Reading an antibody interface on the XisI protein

The binder, an antibody Fv, covered a largely helical face of bacterial XisI, where charged side chains lay among exposed hydrophobic ones. All structures and binding outcomes here were computed, not measured.

Target: MDRIAKYREIVQKVVREYATHKPYHGQIDIGTIIDSERDRYLVLQVGWDEVRRVHGCTVHIDIISDKVWIQYDGSSYPVAEALMEAGIPREDIVLGFHPENLRQYTGFAVS

Starting design: VH: EVQLQQSGAELVKPGASVKLSCTSSGFINDDVIDQWVKQRPEEGLEWIGRIFPKFGSIKYDPKFQGKATITVDTSSNTAYLQLNSLTSEDTALYYCTRLDLEPKKRREYWGQGTLVTVSA VL: DIQMTQSPASLSASVGETVTITCRASGNINGFVSWFQQKQGKSPQLLVYSDDNLADGVPSRFSGSGSGTQYSLKINSLQPEDFGTYYCQHRYFRIRTFGGGTKLEIK

Modelled complex:
Amino acid sequence: MDRIAKYREIVQKVVREYATHKPYHGQIDIGTIIDSERDRYLVLQVGWDEVRRVHGCTVHIDIISDKVWIQYDGSSYPVAEALMEAGIPREDIVLGFHPENLRQYTGFAVS
Amino acid sequence: EVQLQQSGAELVKPGASVKLSCTSSGFINDDVIDQWVKQRPEEGLEWIGRIFPKFGSIKYDPKFQGKATITVDTSSNTAYLQLNSLTSEDTALYYCTRLDLEPKKRREYWGQGTLVTVSA
Amino acid sequence: DIQMTQSPASLSASVGETVTITCRASGNINGFVSWFQQKQGKSPQLLVYSDDNLADGVPSRFSGSGSGTQYSLKINSLQPEDFGTYYCQHRYFRIRTFGGGTKLEIK
């Protein structure tokens, strides 16, 4: 299995894992959006906390130019840690939620 | 020639505490996870917990919460396991492990084990 | 809590045979199963991580597979040095859980 095919498999497993983490409050459905054709992987929550509408992405990972981009990480368990433990090296992970000029200080890839 | 060298065997009394050490040498990257595993005589492996120093993250199996404390001294490349309130159920061989997350060198290195014997 | 049940508990096989060791999860899991080998009197060694990835230095006759509740380690063309006890391990976030082990004896 080539490197990018392995990354797709890993990213899918990670987002499915993150979708199992239940919120403390409310009636909230958590699911994944897996678009392997466009290499876009999301954890989406939808529901209600009393009268407050809960709708949003808690994790967003893209694969862009043979690297794994963390576009959003709203979790207490860093997605970067999970990706590294699952087999993706830090030089192939981009913290996409940082401006490009700050990424050089993260220890992860700039692009 | 990566090596994990564990401290020597311990003979301790019930109710005491013990602190085991595991010193790593030969590593060339810092993307590592240090773990501890228990193996009672003639039994299987039991995961205790781990520390990922890069992220400052520590996690224990719930059965060892309060029993075990894992720390690391990154300057000496030494991981520690402290076991509290020892009972006969704590008599076991304790392994340290280091998971090297480098993809071309992804390996999990294991120390030689430290025997802890809890006896009155 | 997810439990990992290994089968068989013990297995005898001849050199050159292909063997499969199975690890069953008590409920559906999202992968992240590893396999370890422990030879008598020695420390365990990682063989396979994240279901189907060979660890560094592991011979290609070892392979991992699985999904859902069932995960397997396959050893093609068994060699004399392959005898020992094999453990699966599941990882959920930061917590890891070992299976009970499978003792492989070579006839």
């Amino acid at each position: 299995m080539d490197r990018i095919a392995k990354y797709r498999e890993i990213v899918q497993k990670v987002v499915r894992e993150y979708a199992t983490h239940k919120p403390y409050h409310g009636q909230i459905d958590i699911g994944t959006i897996i678009d392997s054709e466009r290499d876009r992987y999301l954890v989406l929550q939808v529901g209600w906390d009393e009268v407050r509408r809960v709708h949003g992405c808690t994790v967003h990972i893209d694969i862009i130019s043979d690297k794994v981009w963390i576009q959003y990480d709203g979790s207490s368990y860093p997605v970067a840690e999970a990706l590294m433990e699952a087999g993706i090296p830090r030089e192939d992970i981009v913290l996409g939620f940082h401006p490009e000029n700050l990424r050089q200080y993260t220890g992860f890839a700039v692009s | 020639e990566v090596q994990l060298q564990q401290s020597g065997a311990e003979l301790v009394k019930p109710g005491a505490s013990v602190k085991l050490s595991c010193t790593s040498s030969g590593f060339i990257n810092d993307d590592v996870i240090d773990q501890w595993v228990k193996q009672r005589p003639e039994e299987g492996l039991e995961w205790i917990g781990r520390i990922f120093p890069k992220f400052g993250s520590i996690k224990y199996d719930p059965k060892f919460q309060g029993k075990a404390t894992i720390t690391v001294d990154t300057s000496s490349n030494t991981a520690y396991l402290q076991l509290n309130s020892l009972t006969s159920e704590d008599t076991a061989l304790y392994y340290c492990t280091r998971l090297d997350l480098e993809p071309k060198k992804r390996r999990e290195y294991w120390g030689q084990g430290t025997l802890v014997t809890v006896s009155a | 809590d997810i439990q990992m049940t290994q089968s068989p508990a013990s297995l005898s096989a001849s050199v050159g045979e292909t063997v499969t060791i199975t690890c069953r999860a008590s409920g559906n899991i999202n992968g992240f199963v590893s396999w370890f080998q422990q030879k008598q009197g020695k420390s365990p060694q990682l063989l396979v991580y994240s279901d189907d990835n060979l660890a560094d230095g592991v011979p290609s006759r070892f392979s991992g597979s699985g999904s859902g509740t069932q995960y397997s380690l396959k050893i093609n063309s068994l060699q004399p040095e392959d005898f020992g006890t094999y453990y699966c391990q599941h990882r959920y976030f930061r917590i890891r859980t070992f299976g009970g082990g499978t003792k492989l004896e070579i006839k």

Numbering runs sequentially along each chain. Binder residues are marked VH or VL, and unmarked residues belong to the target. At the start, VH lay mainly over P78 to R90, VL covered K6 to T20, and both reached E81 and E85. Each variant was made from, and compared with, the best design so far, called the incumbent.

1. Bearing VH F55->W/P103->D and VL F32->L/Y92->D, the binder was predicted to bind far less strongly. In the incumbent, VH F55 (CDR-H2) lay against P78, A80, E81 and M84, VH P103 met P89, and VL F32 and VL Y92 flanked E17. The variant could not be placed reliably, so no single substitution could be blamed.

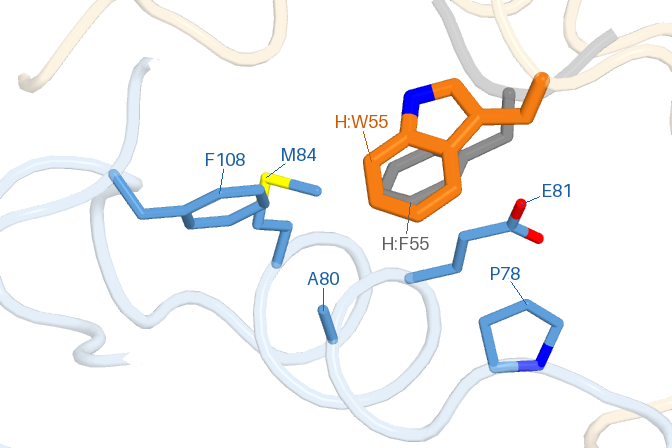
VH F55->W beside P78, A80, E81 and M84, with the old side chain gray, the new one orange and target residues blue. In every panel, a dashed line is a polar contact in that particular model; the text follows the consensus of the predictions, so the two can differ.

2. The binder was altered by VH L101->E and VL Y49->F/D52->Y/N53->T. Its modelled grip was greatly loosened. In CDR-L2, VL Y52 gained a hydrogen bond to E9, but VL T53 lost the one to K6. VH E101 (CDR-H3) only grazed M84, where leucine had packed, and a carboxylate probably suited that greasy spot near E85 poorly.

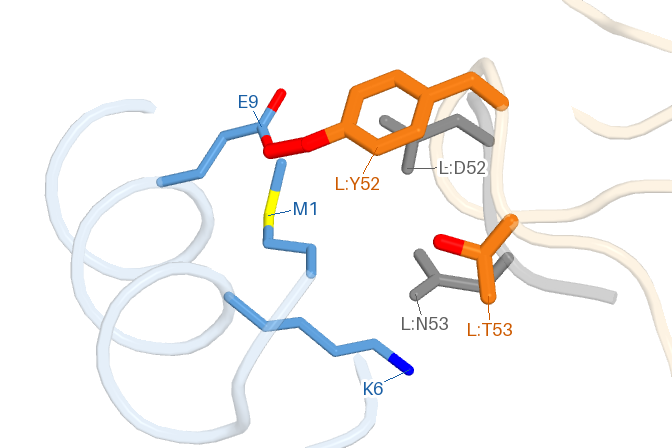
VL D52->Y/N53->T with M1, K6 and E9.

3. VH F52->N and VL F32->W/R91->S/R94->I appeared, in the prediction, to impair binding severely. Removing the two CDR-L3 arginines cost salt bridges to E85 and E81, and VL W32 lost contact with E17. VH N52 hydrogen-bonded to E81, but a neutral amide may have been poor compensation for the missing charge.

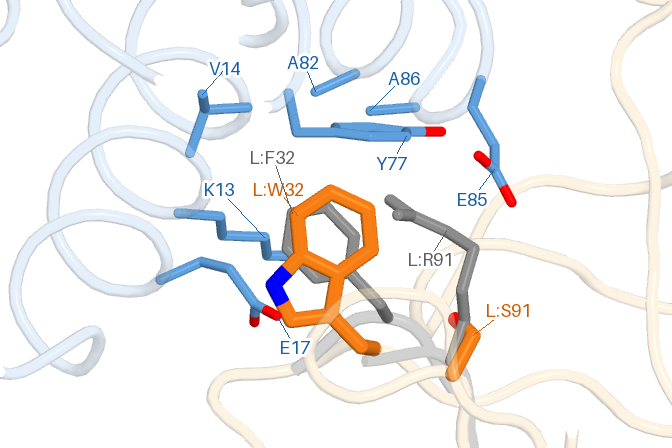
VL F32->W/R91->S with K13, V14, E17, E85 and A86.

4. With VH D31->T/F55->V and VL D51->R/Y92->V, the binder was expected to bind much less tightly. No trustworthy pose emerged. The aspartates had paired with R90 and K13, so plausible costs included losing both bridges, setting arginine near a lysine, and shrinking two aromatic contacts.

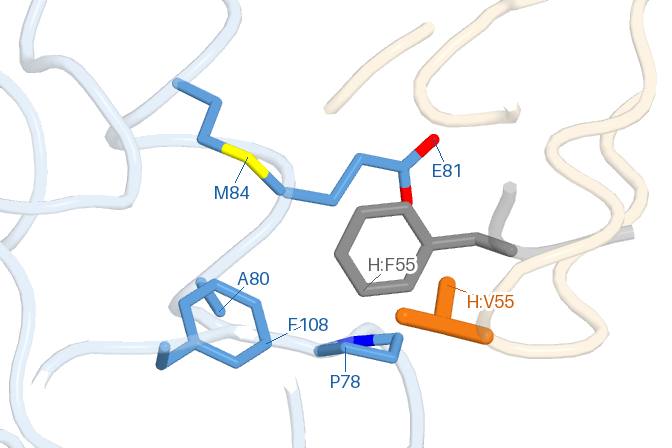
VH F55->V with P78, A80, E81 and M84.

5. Bearing VH D31->Y/R50->K/R106->M and VL F32->W, the binder bound less strongly in the model. VH K50 kept both bridges to E81 and E85, and VL W32 hydrogen-bonded to E17. However, VH Y31 gave up the R90 bridge, and VH M106 (CDR-H3) could not replace arginine's hydrogen bonds to the backbone of M84 and E85.

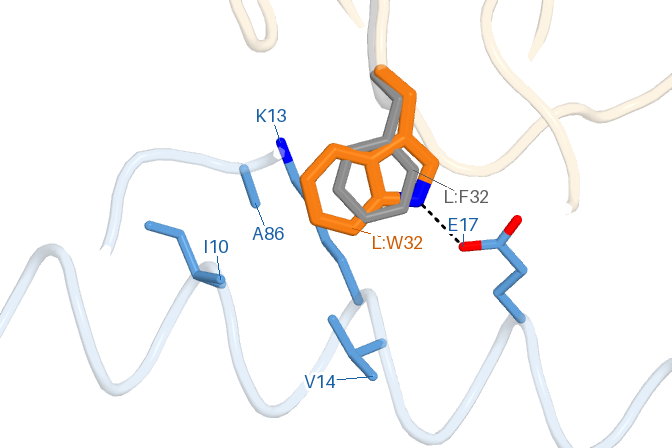
VL F32->W with K13, V14, E17 and A86.

6. The binder was altered by VH R50->K/F52->I and VL F32->M/D52->Q, and its predicted grip was sharply weakened. This time VH K50 bridged only E85. VL M32 lost V14 and E17, while VH F55 slipped off P78 and A80. Thinner packing on both helices may have outweighed new hydrogen bonds from VL to K6, E9 and K13.

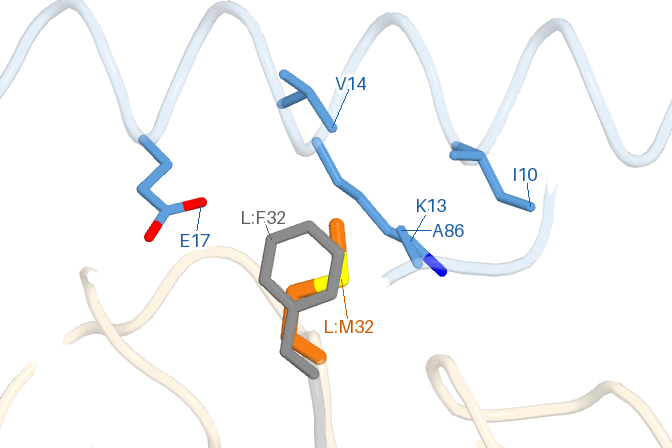
VL F32->M with K13, V14, E17 and A86.

7. VH D31->W and VL F32->R appeared to have little effect on computed binding, and the incumbent stayed. VH W31 (CDR-H1) surrendered the R90 bridge but spread onto G107 and F108. VL R32 (CDR-L1) left A86, kept K13 and V14, and formed a salt bridge with E17. Gains and losses may have cancelled.

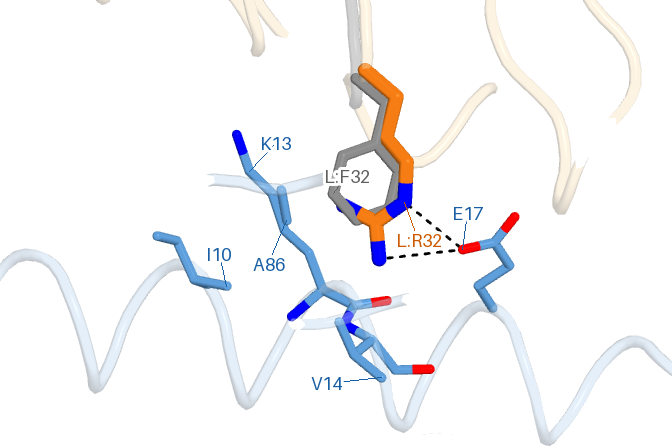
VL F32->R with K13, V14, E17 and A86.

8. With VL F93->L/R94->G, the binder was expected to bind more tightly, and this variant became the incumbent. In CDR-L3, VL L93 kept the backbone hydrogen bond to E17, lost that to Y77, and added H21 to its packing on E17, Y18 and Y77. Glycine abandoned the E81 bridge, while VH K59 settled against Y77. Smaller side chains perhaps let the loop seat better, though the two substitutions were not separated.

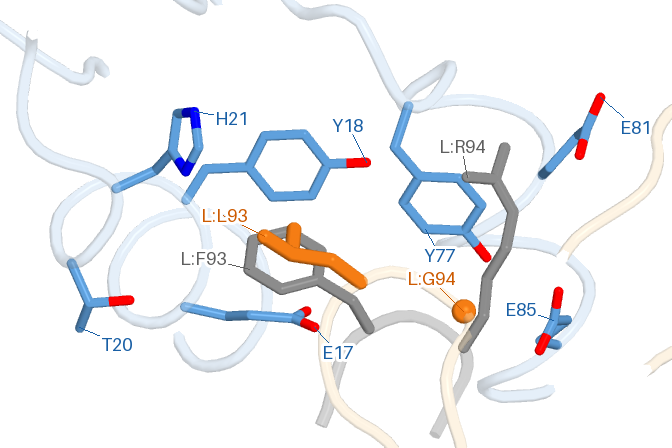
VL F93->L/R94->G with E17, Y18, H21, Y77 and E81.

9. Bearing VH K59->R and VL F32->L, the binder had roughly unchanged predicted strength, and neither substitution was kept. VH R59 lay on Y77 as lysine had. VL L32 lost V14 and A86, a cost possibly offset by new polar contacts, including a bridge from VL R91 to E17.

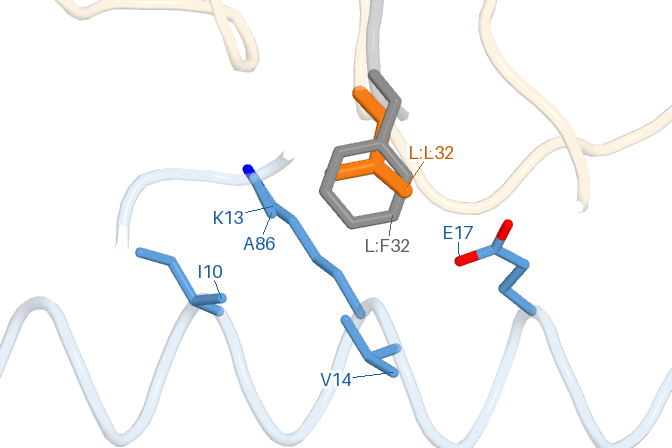
VL F32->L with K13, V14, E17 and A86.

10. The binder was altered by VH F52->V/R106->K and VL D52->N/Y92->S. Its computed grip became far looser. VH V52 and VL S92 scarcely reached surfaces their aromatic predecessors had covered, and VH R50 lost E85. VH K106 kept the charge but not the backbone hydrogen bonds, suggesting that arginine's reach and branched tip mattered.

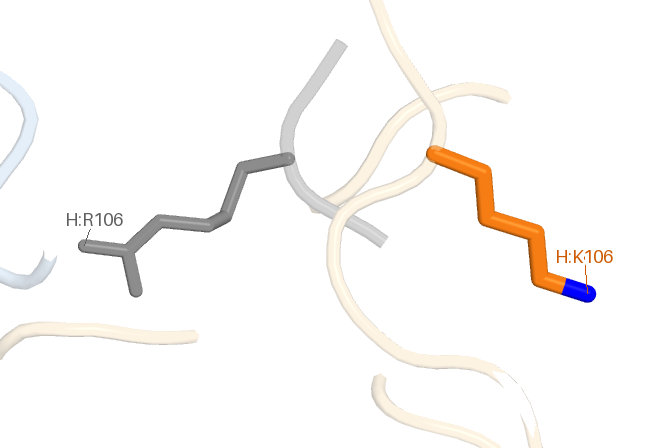
VH R106->K, with the old binder superimposed on the new pose.

11. VH R50->T and VL R91->L/L93->I/G94->F appeared to harm modelled binding greatly. VH T50 lost the bridges to E81 and E85, and VL L91 touched E85 without pairing with its charge. VL I93 lost the backbone bond to E17. Although VL F94 packed on H21 and Y77, the acidic patch was probably left short of partners.

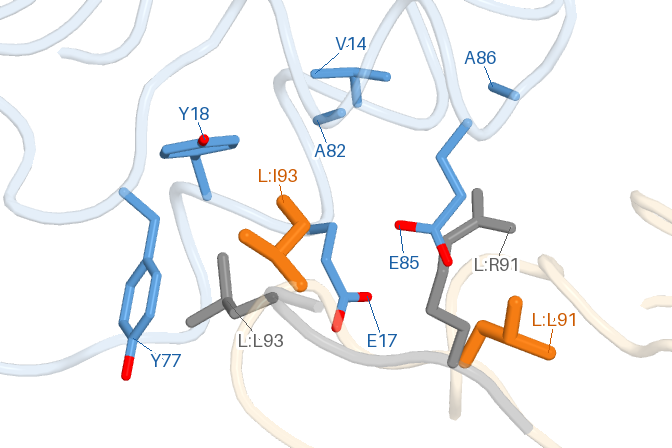
VL L93->I/R91->L with E17, Y18, Y77, A82 and E85.

12. With VH P103->Q and VL R96->F, the binder was expected to bind less tightly. Neither new side chain held a lasting contact, whereas proline had rested on P89 and the CDR-L3 arginine had bridged E85. Either loss could have contributed.

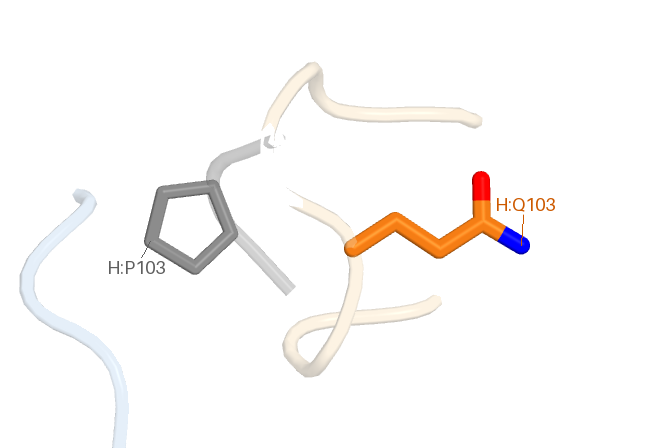
VH P103->Q, with the old binder overlaid on the new pose.

13. Bearing VL S50->M/G94->N, the binder was predicted to bind less strongly. VL M50 (CDR-L2) replaced a hydrogen bond to the A86 backbone with simple packing, and VL F32 lost A86. VL N94 brushed several residues around Y77 and E81, apparently adding bulk without a firm interaction.

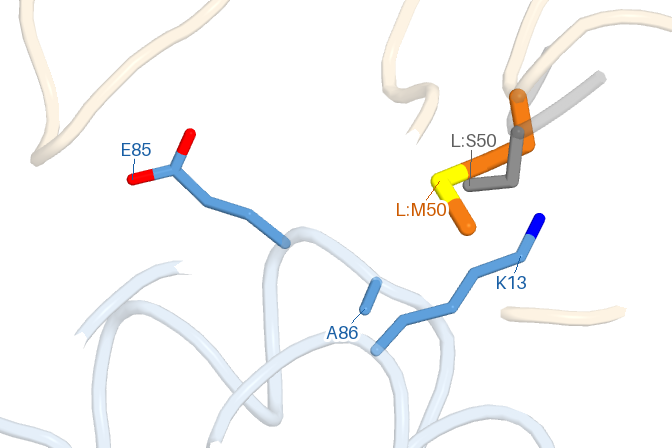
VL S50->M with K13, E85 and A86.

14. The binder was altered by VH D31->G and VL N30->G/S50->W/L93->I, and its modelled grip slackened. The glycines gave up the R90 bridge and the packing on R16 and E17, while VL I93 lost Y18 and H21. VL W50 still bonded to the A86 backbone, but VH R50 lost E85, so the damage seemed widely spread.

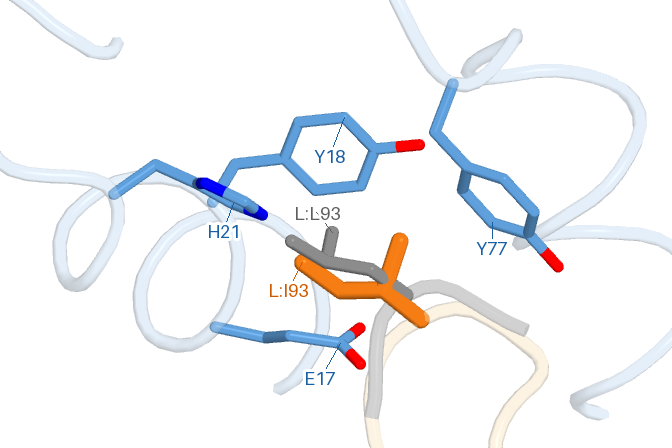
VL L93->I with E17, Y18, H21 and Y77.

15. VH K54->L/K105->P and VL N30->D/N53->L appeared to improve predicted binding, and all four were carried into the new incumbent. VH L54 (CDR-H2) removed a positive charge beside R90 and packed on M84 and R90, while VH F55 regained P78 and A80. VL D30 lay against R16, a plausible charge match, and VL L53 traded a hydrogen bond to K6 for packing. VH P105 made no lasting contact. Relieved repulsion was a reasonable explanation, but no substitution was tested alone.

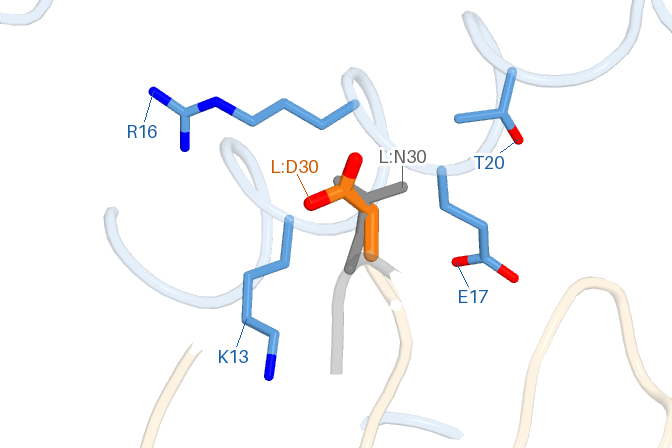
VL N30->D with K13, R16, E17 and T20.

16. With VH S57->H/L101->Y, the binder was expected to bind far less tightly. Both kept their contacts, with E81 and M84 respectively, and added P78 and E85. Nearby, however, VH F52 lost E85, VH F55 lost M84 and VH K59 lost Y77. The larger rings may have displaced CDR-H2, though the contacts hardly explained so large a drop.

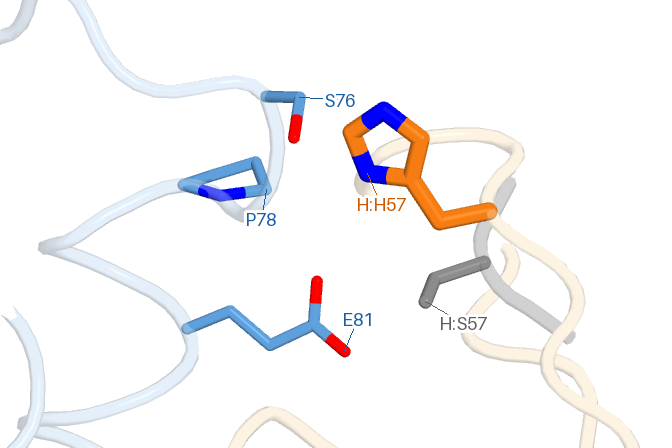
VH S57->H with S76, P78 and E81.

17. Bearing VL D52->N/Y92->F, the binder bound with about the same computed strength, and the incumbent stood. VL N52 exchanged a K6 salt bridge for a hydrogen bond and removed a like charge near E9. VL F92 still covered E17 and T20, suggesting that the ring mattered more than the hydroxyl's bond to T20.

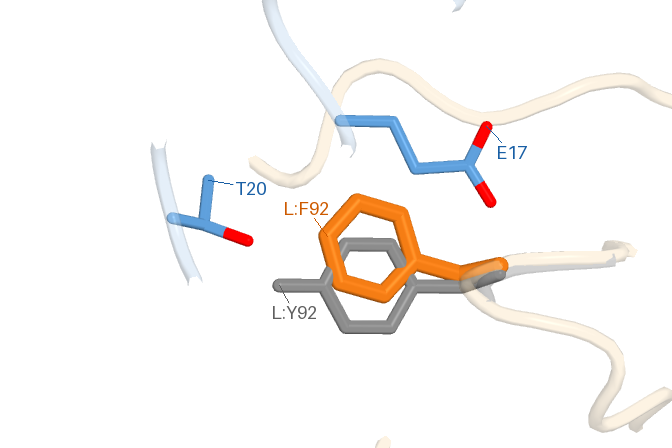
VL Y92->F with E17 and T20.

The best design was variant 15, combining VH K54->L/K105->P with VL N30->D/N53->L/F93->L/R94->G. It had a confidently modelled interface and was predicted to bind far better than the start.

Final design: VH: EVQLQQSGAELVKPGASVKLSCTSSGFINDDVIDQWVKQRPEEGLEWIGRIFPLFGSIKYDPKFQGKATITVDTSSNTAYLQLNSLTSEDTALYYCTRLDLEPKPRREYWGQGTLVTVSA VL: DIQMTQSPASLSASVGETVTITCRASGNIDGFVSWFQQKQGKSPQLLVYSDDLLADGVPSRFSGSGSGTQYSLKINSLQPEDFGTYYCQHRYLGIRTFGGGTKLEIK

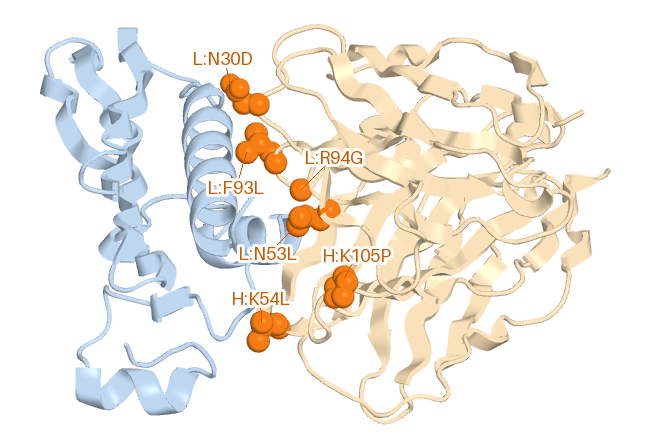
The final complex, with the target pale blue, the binder pale orange and side chains that differ from the start as orange spheres.

Because substitutions came in groups, the lessons remained inferences. The predictions favored positive partners for E81 and E85, supplied by arginines at VH 50, VL 91 and VL 96, with VH R106 bonding to the nearby backbone. Around M84 they favored hydrophobic cover from VH F52, VH F55, VH L101 and VH L54, the last replacing a lysine beside R90.

Toward the other helix, they favored an aromatic ring at VL 92, leucine at VL 93 against Y18 and Y77, and glycine at VL 94. The basic K6, K13, R16 and R90 were met by aspartates at VL 52, VL 51, VL 30 and VH 31, although VL 52 and VH 31 accepted changes in some combinations, as did VL 32. The changes to avoid were stripping positive charge from around E85, shrinking the aromatics at VH 52, VH 55 or VL 92, and enlarging the small hydrogen-bonding serines at VH 57 and VL 50.